Side-chain edits in a nanobody against the Candida albicans PIK1a helical domain

A helical surface that mixes charged, polar and nonpolar groups poses a chemical problem: a binder must cover the nonpolar parts while compensating polar groups for the water they lose. The site examined here, on the PIK helical domain of Candida albicans phosphatidylinositol 4-kinase PIK1a, was such a surface. All complexes were modelled, and the outcomes drawn from them were predictions rather than measurements.

Target sequence: MPVAPHELRDTIKSRDLGLFQCIDLLKQHNDNIGVHHQLVQKLYSYSYDELEFFIPQFIQLLVNFETDSMALEDFLLHYCNQFPHFSLIVFWYLQAFLFELRNEPKSYSFQTVRKFINKL

Starting nanobody (VHH): QVQLVESGGGVVQPGRSLRLSCAASGFTGDVYSMGWYRQAPGKQRELVARIVIYSGYTNYADSVKGRFTISRDNSKNTMYLQMNSLKPEDTAVYYCAAVEVDDDFDEKQHWGQGTQVTVSS

Folding the sequences together gives this model.
Amino acid sequence: MPVAPHELRDTIKSRDLGLFQCIDLLKQHNDNIGVHHQLVQKLYSYSYDELEFFIPQFIQLLVNFETDSMALEDFLLHYCNQFPHFSLIVFWYLQAFLFELRNEPKSYSFQTVRKFINKL
Amino acid sequence: QVQLVESGGGVVQPGRSLRLSCAASGFTGDVYSMGWYRQAPGKQRELVARIVIYSGYTNYADSVKGRFTISRDNSKNTMYLQMNSLKPEDTAVYYCAAVEVDDDFDEKQHWGQGTQVTVSS
Repeated sequence: MPVAPHELRDTIKSRDLGLFQCIDLLKQHNDNIGVHHQLVQKLYSYSYDELEFFIPQFIQLLVNFETDSMALEDFLLHYCNQFPHFSLIVFWYLQAFLFELRNEPKSYSFQTVRKFINKL
Repeated sequence: QVQLVESGGGVVQPGRSLRLSCAASGFTGDVYSMGWYRQAPGKQRELVARIVIYSGYTNYADSVKGRFTISRDNSKNTMYLQMNSLKPEDTAVYYCAAVEVDDDFDEKQHWGQGTQVTVSS
């Protein structure tokens, strides 16, 4: 359902926007680079423990919700570079996706996982 | 009107250093990232280094890792590329670039006019 840009911007900037809702908006707007940039900027405001808890959802976003925005990838690599434990969890989930997708090596999802693992 | 103005290019011998500067002005939206790209004769423009403004995350081409450092000075709205241990392969036109997102979520890529770096003995 389309909303006016100022309404979406107000939602993104709200202090009451939770991490789950932010992730849901990233799914809804996967084809809009500008929205992605603004939503991912919001992700940096959540606590490390919240971000770590939702790693599976971030990986699902990266792998299954195609986008032309680099913002989510930049965010994940930033945390992987700063926090070795974050990096280990991300790596393990990516390996699980490779196994799940092993019979679809030409798929977008498989190629996305393989390319991202190489950047870790 | 957004303007990106590069400076600091020149001709140097292999093994020497250069520092490129990019003075930026005129943004009306939020700047997501800034960076340096280069284009050698007969080749495609390639990423050299970039920085995500709100996180400080930096990304480098493999060919320049450990030799080049991107940085910026918030007080002067200026981005820098410190290029050490220059090689003939680094010879190219270097472009400053920025990604801006406005209030209507329109993404805009901005480019400077470029500065020549030539590394020859």

Numbering was sequential along each chain, not by an antibody scheme. Every edit was to the binder, and each variant was built from and compared with the reference, the best design so far.

Variant 1. The CDR2 edit p.Ser55Ile was computed to be neutral and was not kept. Isoleucine lay against target Tyr44 and His78 as serine had, so its added nonpolar bulk reached no new partner.

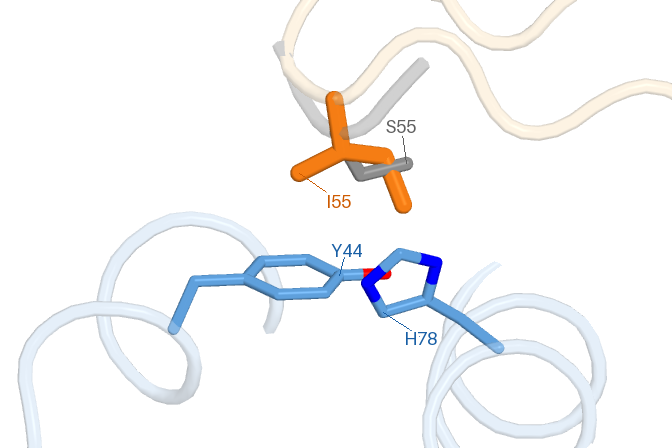
Edit p.Ser55Ile beside target Tyr44 and His78, with the old side chain gray, the new orange and target residues blue. In every panel, a dashed line is a polar contact in that particular model; the text counts only contacts that most of the models share.

Variant 2. With p.Tyr54Glu/p.Val99Phe/p.Val101Tyr/p.Phe105Gln, in CDR2 and CDR3, the modelled interface deteriorated sharply. The binder could not be placed reliably. Its Phe105 had nestled among target Pro5, Leu8, Arg9, Ile12, Gly34, Val35 and Gln38. Polar glutamine probably suited this largely nonpolar pocket poorly, although the other edits may have contributed.

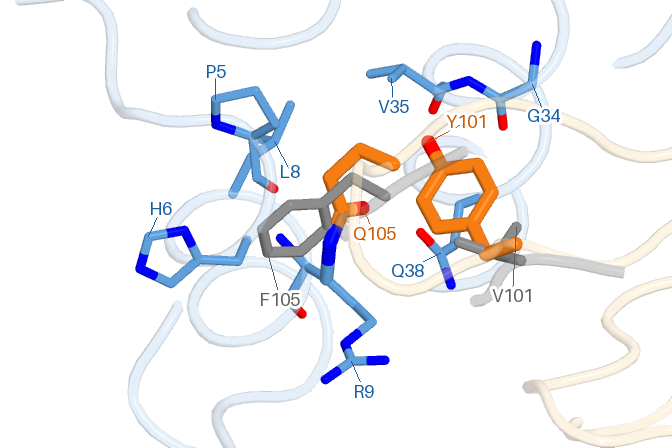
Edits p.Phe105Gln/p.Val101Tyr near target Pro5, Leu8 and Val35, with the reference overlaid on the new pose.

Variant 3. The CDR3 pair p.Val101Gln/p.Glu107Tyr was computed to be favorable and became the reference. Val101 had rested on target Gly34 and His37, whereas the glutamine amide hydrogen-bonded to His37. Tyr107 covered target Ile33 and His37 as glutamate had, perhaps more suitably with an uncharged ring. Neither edit could be credited alone, and the gain came despite a lost hydrogen bond from binder Asp30 to target Gln38.

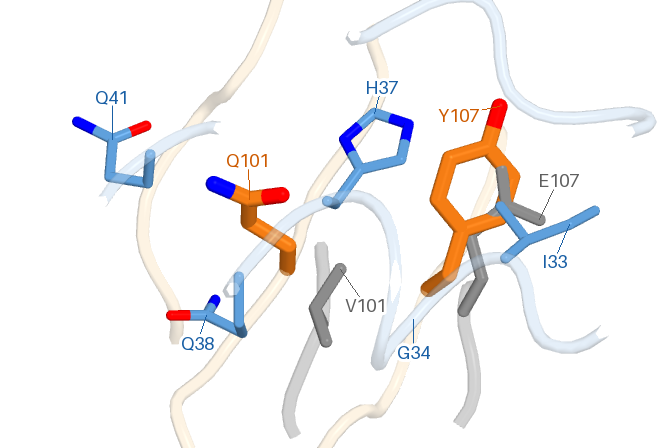
Edits p.Val101Gln/p.Glu107Tyr with target Ile33, Gly34 and His37.

Variant 4. Spanning CDR1 and CDR3, p.Tyr32Thr/p.Asp103Tyr/p.Asp104Met/p.Tyr107Thr was computed to be strongly unfavorable, leaving no dependable pose. In the reference, Asp103 and Asp104 formed salt bridges with target Lys13 and Arg9, respectively, and Tyr32 hydrogen-bonded to target Asp74. Removing these charges and aromatic rings together probably sacrificed both electrostatic pairing and packing.

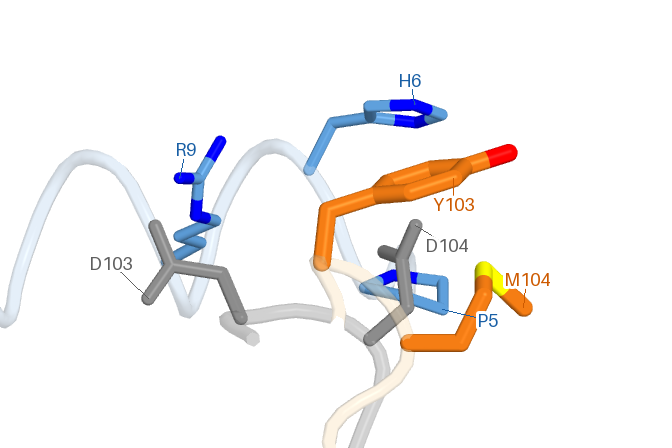
Edits p.Asp103Tyr/p.Asp104Met near target Pro5, His6 and Arg9, with the reference superimposed.

Variant 5. After p.Asp30Glu/p.Asp102Ser, in CDR1 and CDR3, the modelled interface was about as good as before, and the reference stood. Ser102 gained a backbone hydrogen bond to target Gln38, while Glu30 only grazed target Gln41. Binder Asp104 lost its salt bridge, possibly offsetting the gain.

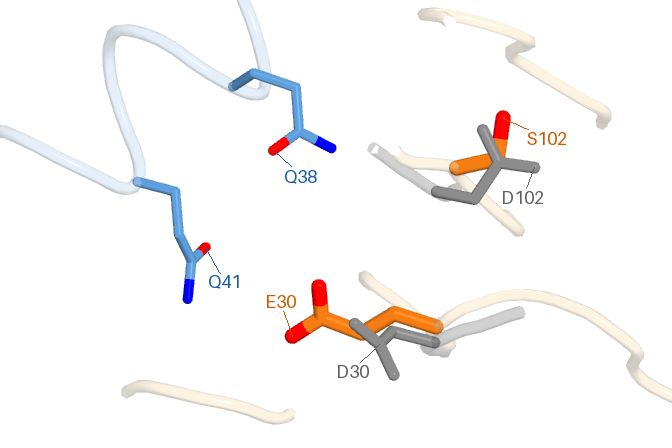
Edits p.Asp102Ser/p.Asp30Glu with target Gln38 and Gln41.

Variant 6. The combination p.Tyr54Leu/p.Gln101Val/p.Asp102Ser/p.Asp104Asn made little computed difference and was not retained. Leu54 preserved packing against target Gln41 and Tyr44, and Ser102 again made its backbone bond. Val101 traded a hydrogen bond for packing, and Asn104 held target Arg9 by a hydrogen bond instead of a salt bridge. Gains and losses may have cancelled.

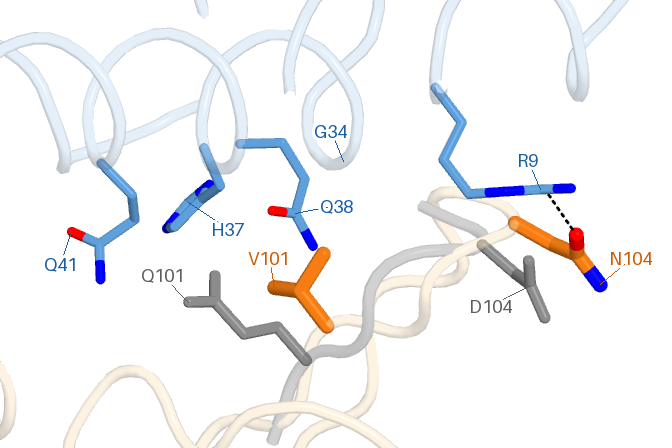
Edits p.Gln101Val/p.Asp104Asn with target Arg9, Gly34, His37 and Gln38.

Variant 7. In CDR2, p.Tyr57Leu was computed to be neutral, leaving the reference unchanged. Tyrosine had lain against target Leu77 and His78, whereas leucine met Asp74 and Leu77. The aromatic ring therefore seemed dispensable here.

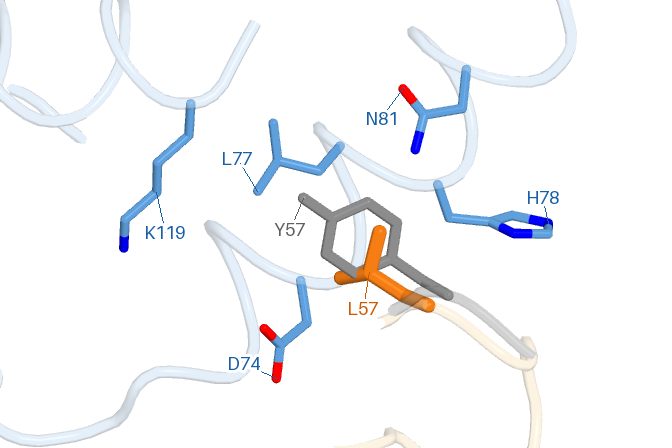
Edit p.Tyr57Leu with target Asp74, Leu77 and His78.

Variant 8. The pair p.Ser55Asp/p.Asp103Glu caused the modelled interface to deteriorate greatly, and the binder's placement became uncertain. Aspartate introduced a charge where serine had packed against target Tyr44 and His78, while glutamate lengthened the side chain that had paired with target Lys13. Either could have been responsible.

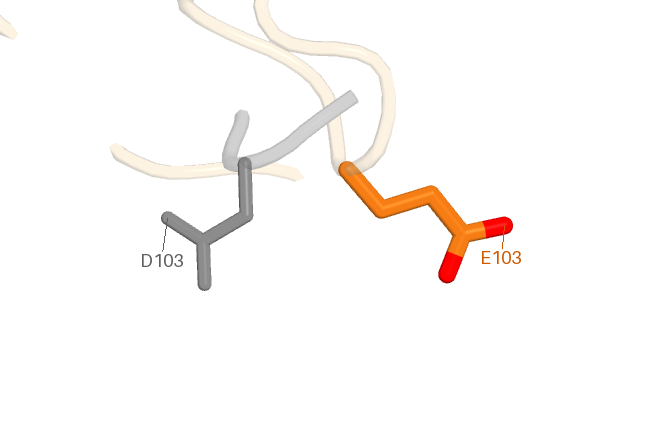
Edit p.Asp103Glu with the reference superimposed and no target residue near enough to draw.

Variant 9. On its own, p.Asp103Thr in CDR3 was computed to be unfavorable. The salt bridge to target Lys13 disappeared, and threonine merely brushed target Arg9 and Lys13. New packing by binder Tyr32 and Tyr57 did not compensate, suggesting that the negative charge mattered.

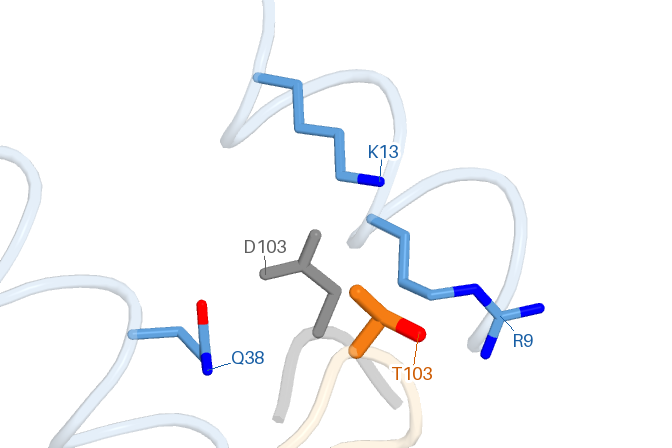
Edit p.Asp103Thr with target Arg9, Lys13 and Gln38.

Variant 10. With p.Tyr57Asn/p.Asp102Ser, the modelled interface deteriorated severely, and no trustworthy pose emerged. Ser102 had been tolerated earlier, so suspicion fell on the small, polar Asn57, which in this background may not have replaced tyrosine's packing against target Leu77 and His78.

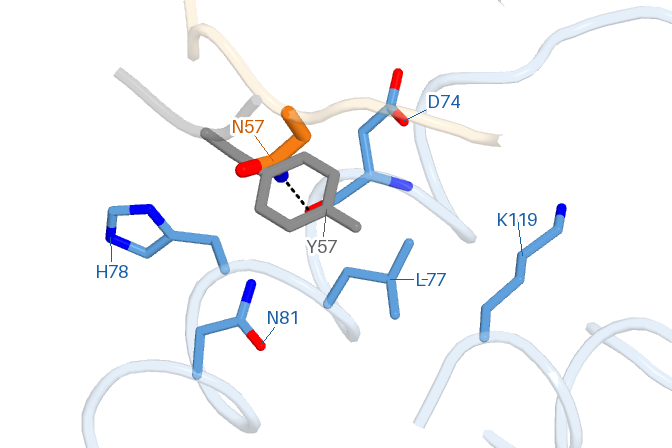
Edit p.Tyr57Asn with target Asp74, Leu77 and His78.

Variant 11. Across all three loops, p.Asp30Glu/p.Ser55Thr/p.Tyr57Asn/p.Asp102Ser was computed to be favorable and became the reference. Thr55 sat against target Tyr44 and His78, Ser102 made a backbone hydrogen bond to target Gln38, and Asn57 only skimmed the surface. Glu30 had no stable partner. Only Glu30 and Thr55 distinguished this design from variant 10, so one or both made the difference. Threonine's extra methyl group may have refined the fit, but the contacts did not explain the reversal.

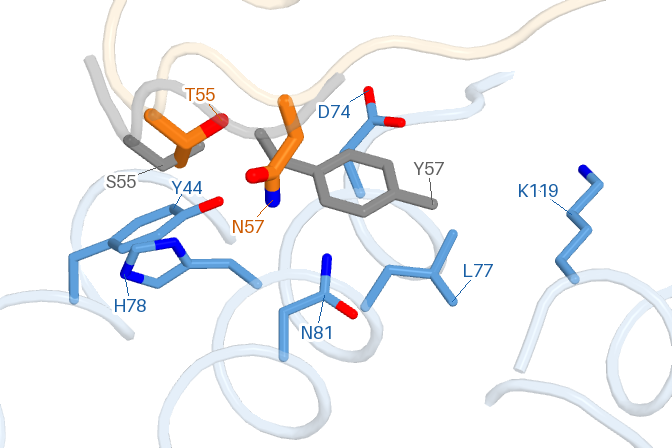
Edits p.Tyr57Asn/p.Ser55Thr with target Tyr44, Leu77, His78 and Asn81.

Variant 12. With p.Asp103Glu, the modelled interface improved slightly, and the edit was carried forward. The longer acid kept the salt bridge to target Lys13, and binder Asn57 gained a hydrogen bond to target His78. This pointed to Asp55 as the likelier problem in variant 8, although the backgrounds differed.

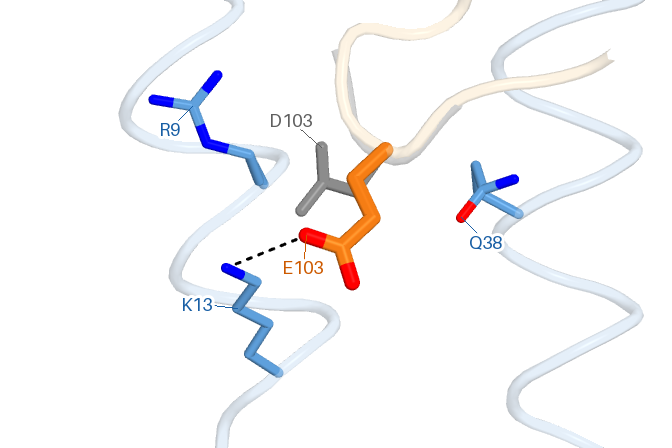
Edit p.Asp103Glu with target Arg9, Lys13 and Gln38.

Variant 13. The CDR2 and CDR3 edits p.Arg50Phe/p.Phe105Val were computed to be highly unfavorable, with no reliable placement. Phenylalanine could not reproduce the salt bridge from Arg50 to target Asp74, and valine was probably too small for the pocket that Phe105 had filled. The two effects were not separated.

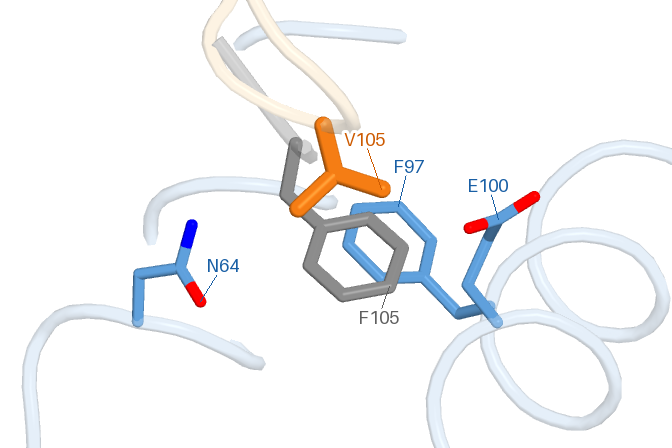
Edit p.Phe105Val near target Asn64, Phe97 and Glu100, with the reference superimposed.

Variant 14. Following p.Glu30Gln/p.Ser102Gln, the modelled interface deteriorated markedly. Gln102 retained the backbone bond to target Gln38 and position 30 still lacked a steady partner, but binder Asp104 lost its bridge to target Arg9. Variant 5 had tolerated that loss, so the contacts did not account for so large a decline.

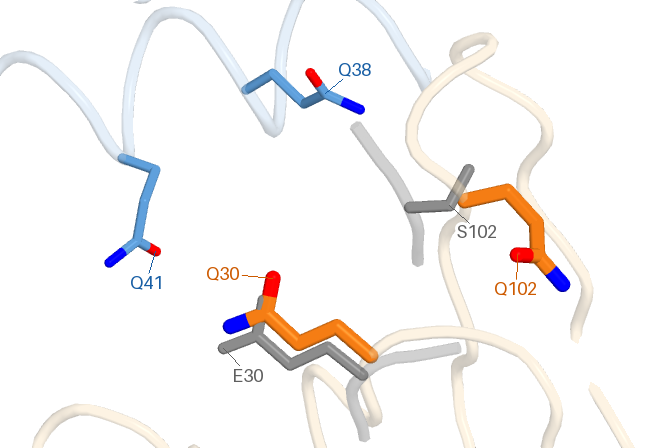
Edits p.Ser102Gln/p.Glu30Gln with target Gln38 and Gln41.

Variant 15. The set p.Glu30Ser/p.Ser33Ala/p.Asn57Tyr/p.Glu103Asp was computed to be strongly unfavorable. Tyr57 exchanged the hydrogen bond to target His78 for packing against Leu77 and Asn81. Binder Asp103 kept its salt bridge, while Asp104 lost its own. Neither edited CDR1 position contacted the target steadily, but removing the charge at 30, as in variant 14, may have acted indirectly.

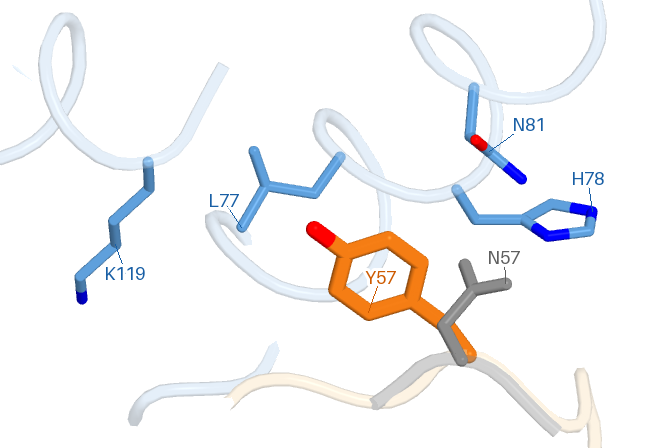
Edit p.Asn57Tyr with target Leu77, His78 and Asn81.

Variant 16. When p.Glu30Asp/p.Thr55Ser/p.Gln101Val/p.Glu103Asp restored four starting residues, the modelled interface deteriorated greatly and the pose became uncertain. Valine could not supply glutamine's hydrogen bond to target His37. As in variant 10, Asn57 was left without Glu30 and Thr55, supporting the inference that it depended on at least one of them.

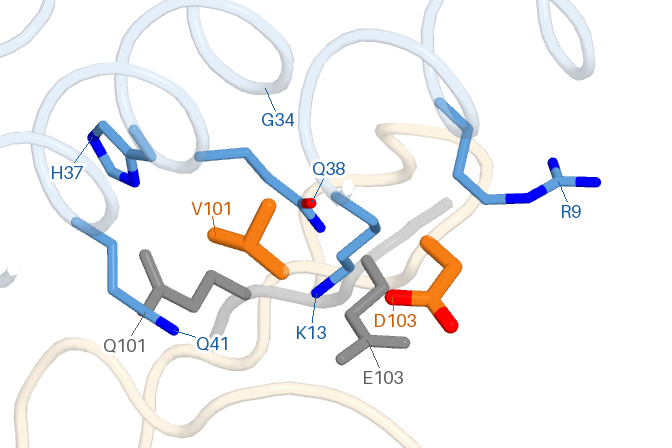
Edits p.Gln101Val/p.Glu103Asp near target Arg9, Lys13 and His37, with the reference superimposed.

Variant 17. The CDR3 edit p.Asp106Asn was computed to be neutral and was not adopted. Aspartate had made only glancing contact with target Gly34, and asparagine made no lasting contact, consistent with a peripheral position. The hydrogen bond from binder Asn57 to target His78 vanished without evident cost.

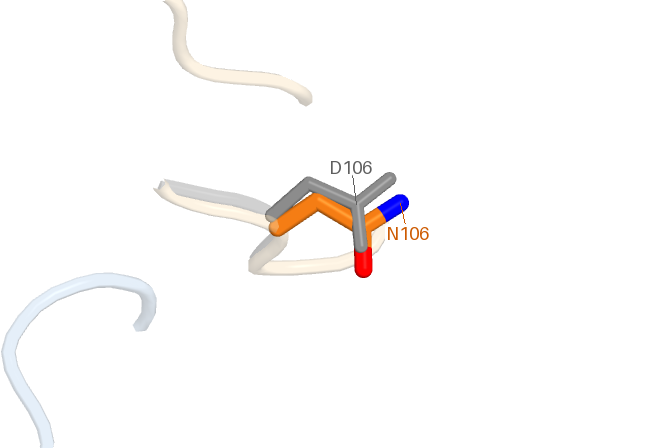
Edit p.Asp106Asn, with no target residue near enough to draw.

The best design was variant 12, carrying p.Asp30Glu/p.Ser55Thr/p.Tyr57Asn/p.Val101Gln/p.Asp102Ser/p.Asp103Glu/p.Glu107Tyr. It was computed to be far more favorable than the starting nanobody, and its interface was modelled with confidence.

Final sequence: QVQLVESGGGVVQPGRSLRLSCAASGFTGEVYSMGWYRQAPGKQRELVARIVIYTGNTNYADSVKGRFTISRDNSKNTMYLQMNSLKPEDTAVYYCAAVEQSEDFDYKQHWGQGTQVTVSS

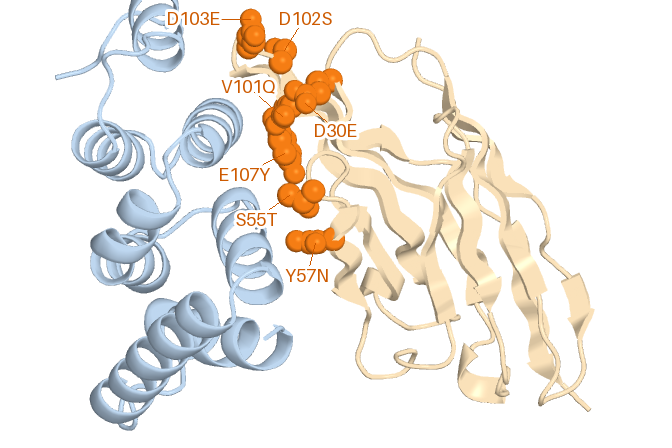
The final complex, with the target pale blue, the binder pale orange and side chains that differ from the start as orange spheres.

In CDR3, the predictions favored a large hydrophobic side chain, Phe105, in the pocket around target Leu8, Ile12 and Val35, although it was never edited alone. Beside it they favored an acid at 103 for target Lys13, with glutamate slightly ahead of aspartate. Asp104 paired with target Arg9, but asparagine was tolerated in one combination. Hydrogen-bonding Gln101 and aromatic Tyr107 were jointly preferred around target His37.

In the other loops, the favored design met target Asp74 with positively charged Arg50 and hydrogen-bonding Tyr32, and covered target Tyr44 and His78 with Tyr54 and the small, uncharged Thr55. Asn57 and Ser102 were favorable only alongside Glu30 and Thr55, so these are best treated as a set. The predictions argued against neutralizing position 103 and, less certainly because the edits came in groups, against a small or polar residue at 105, an acid at 55, or loss of charge at 30 or 50.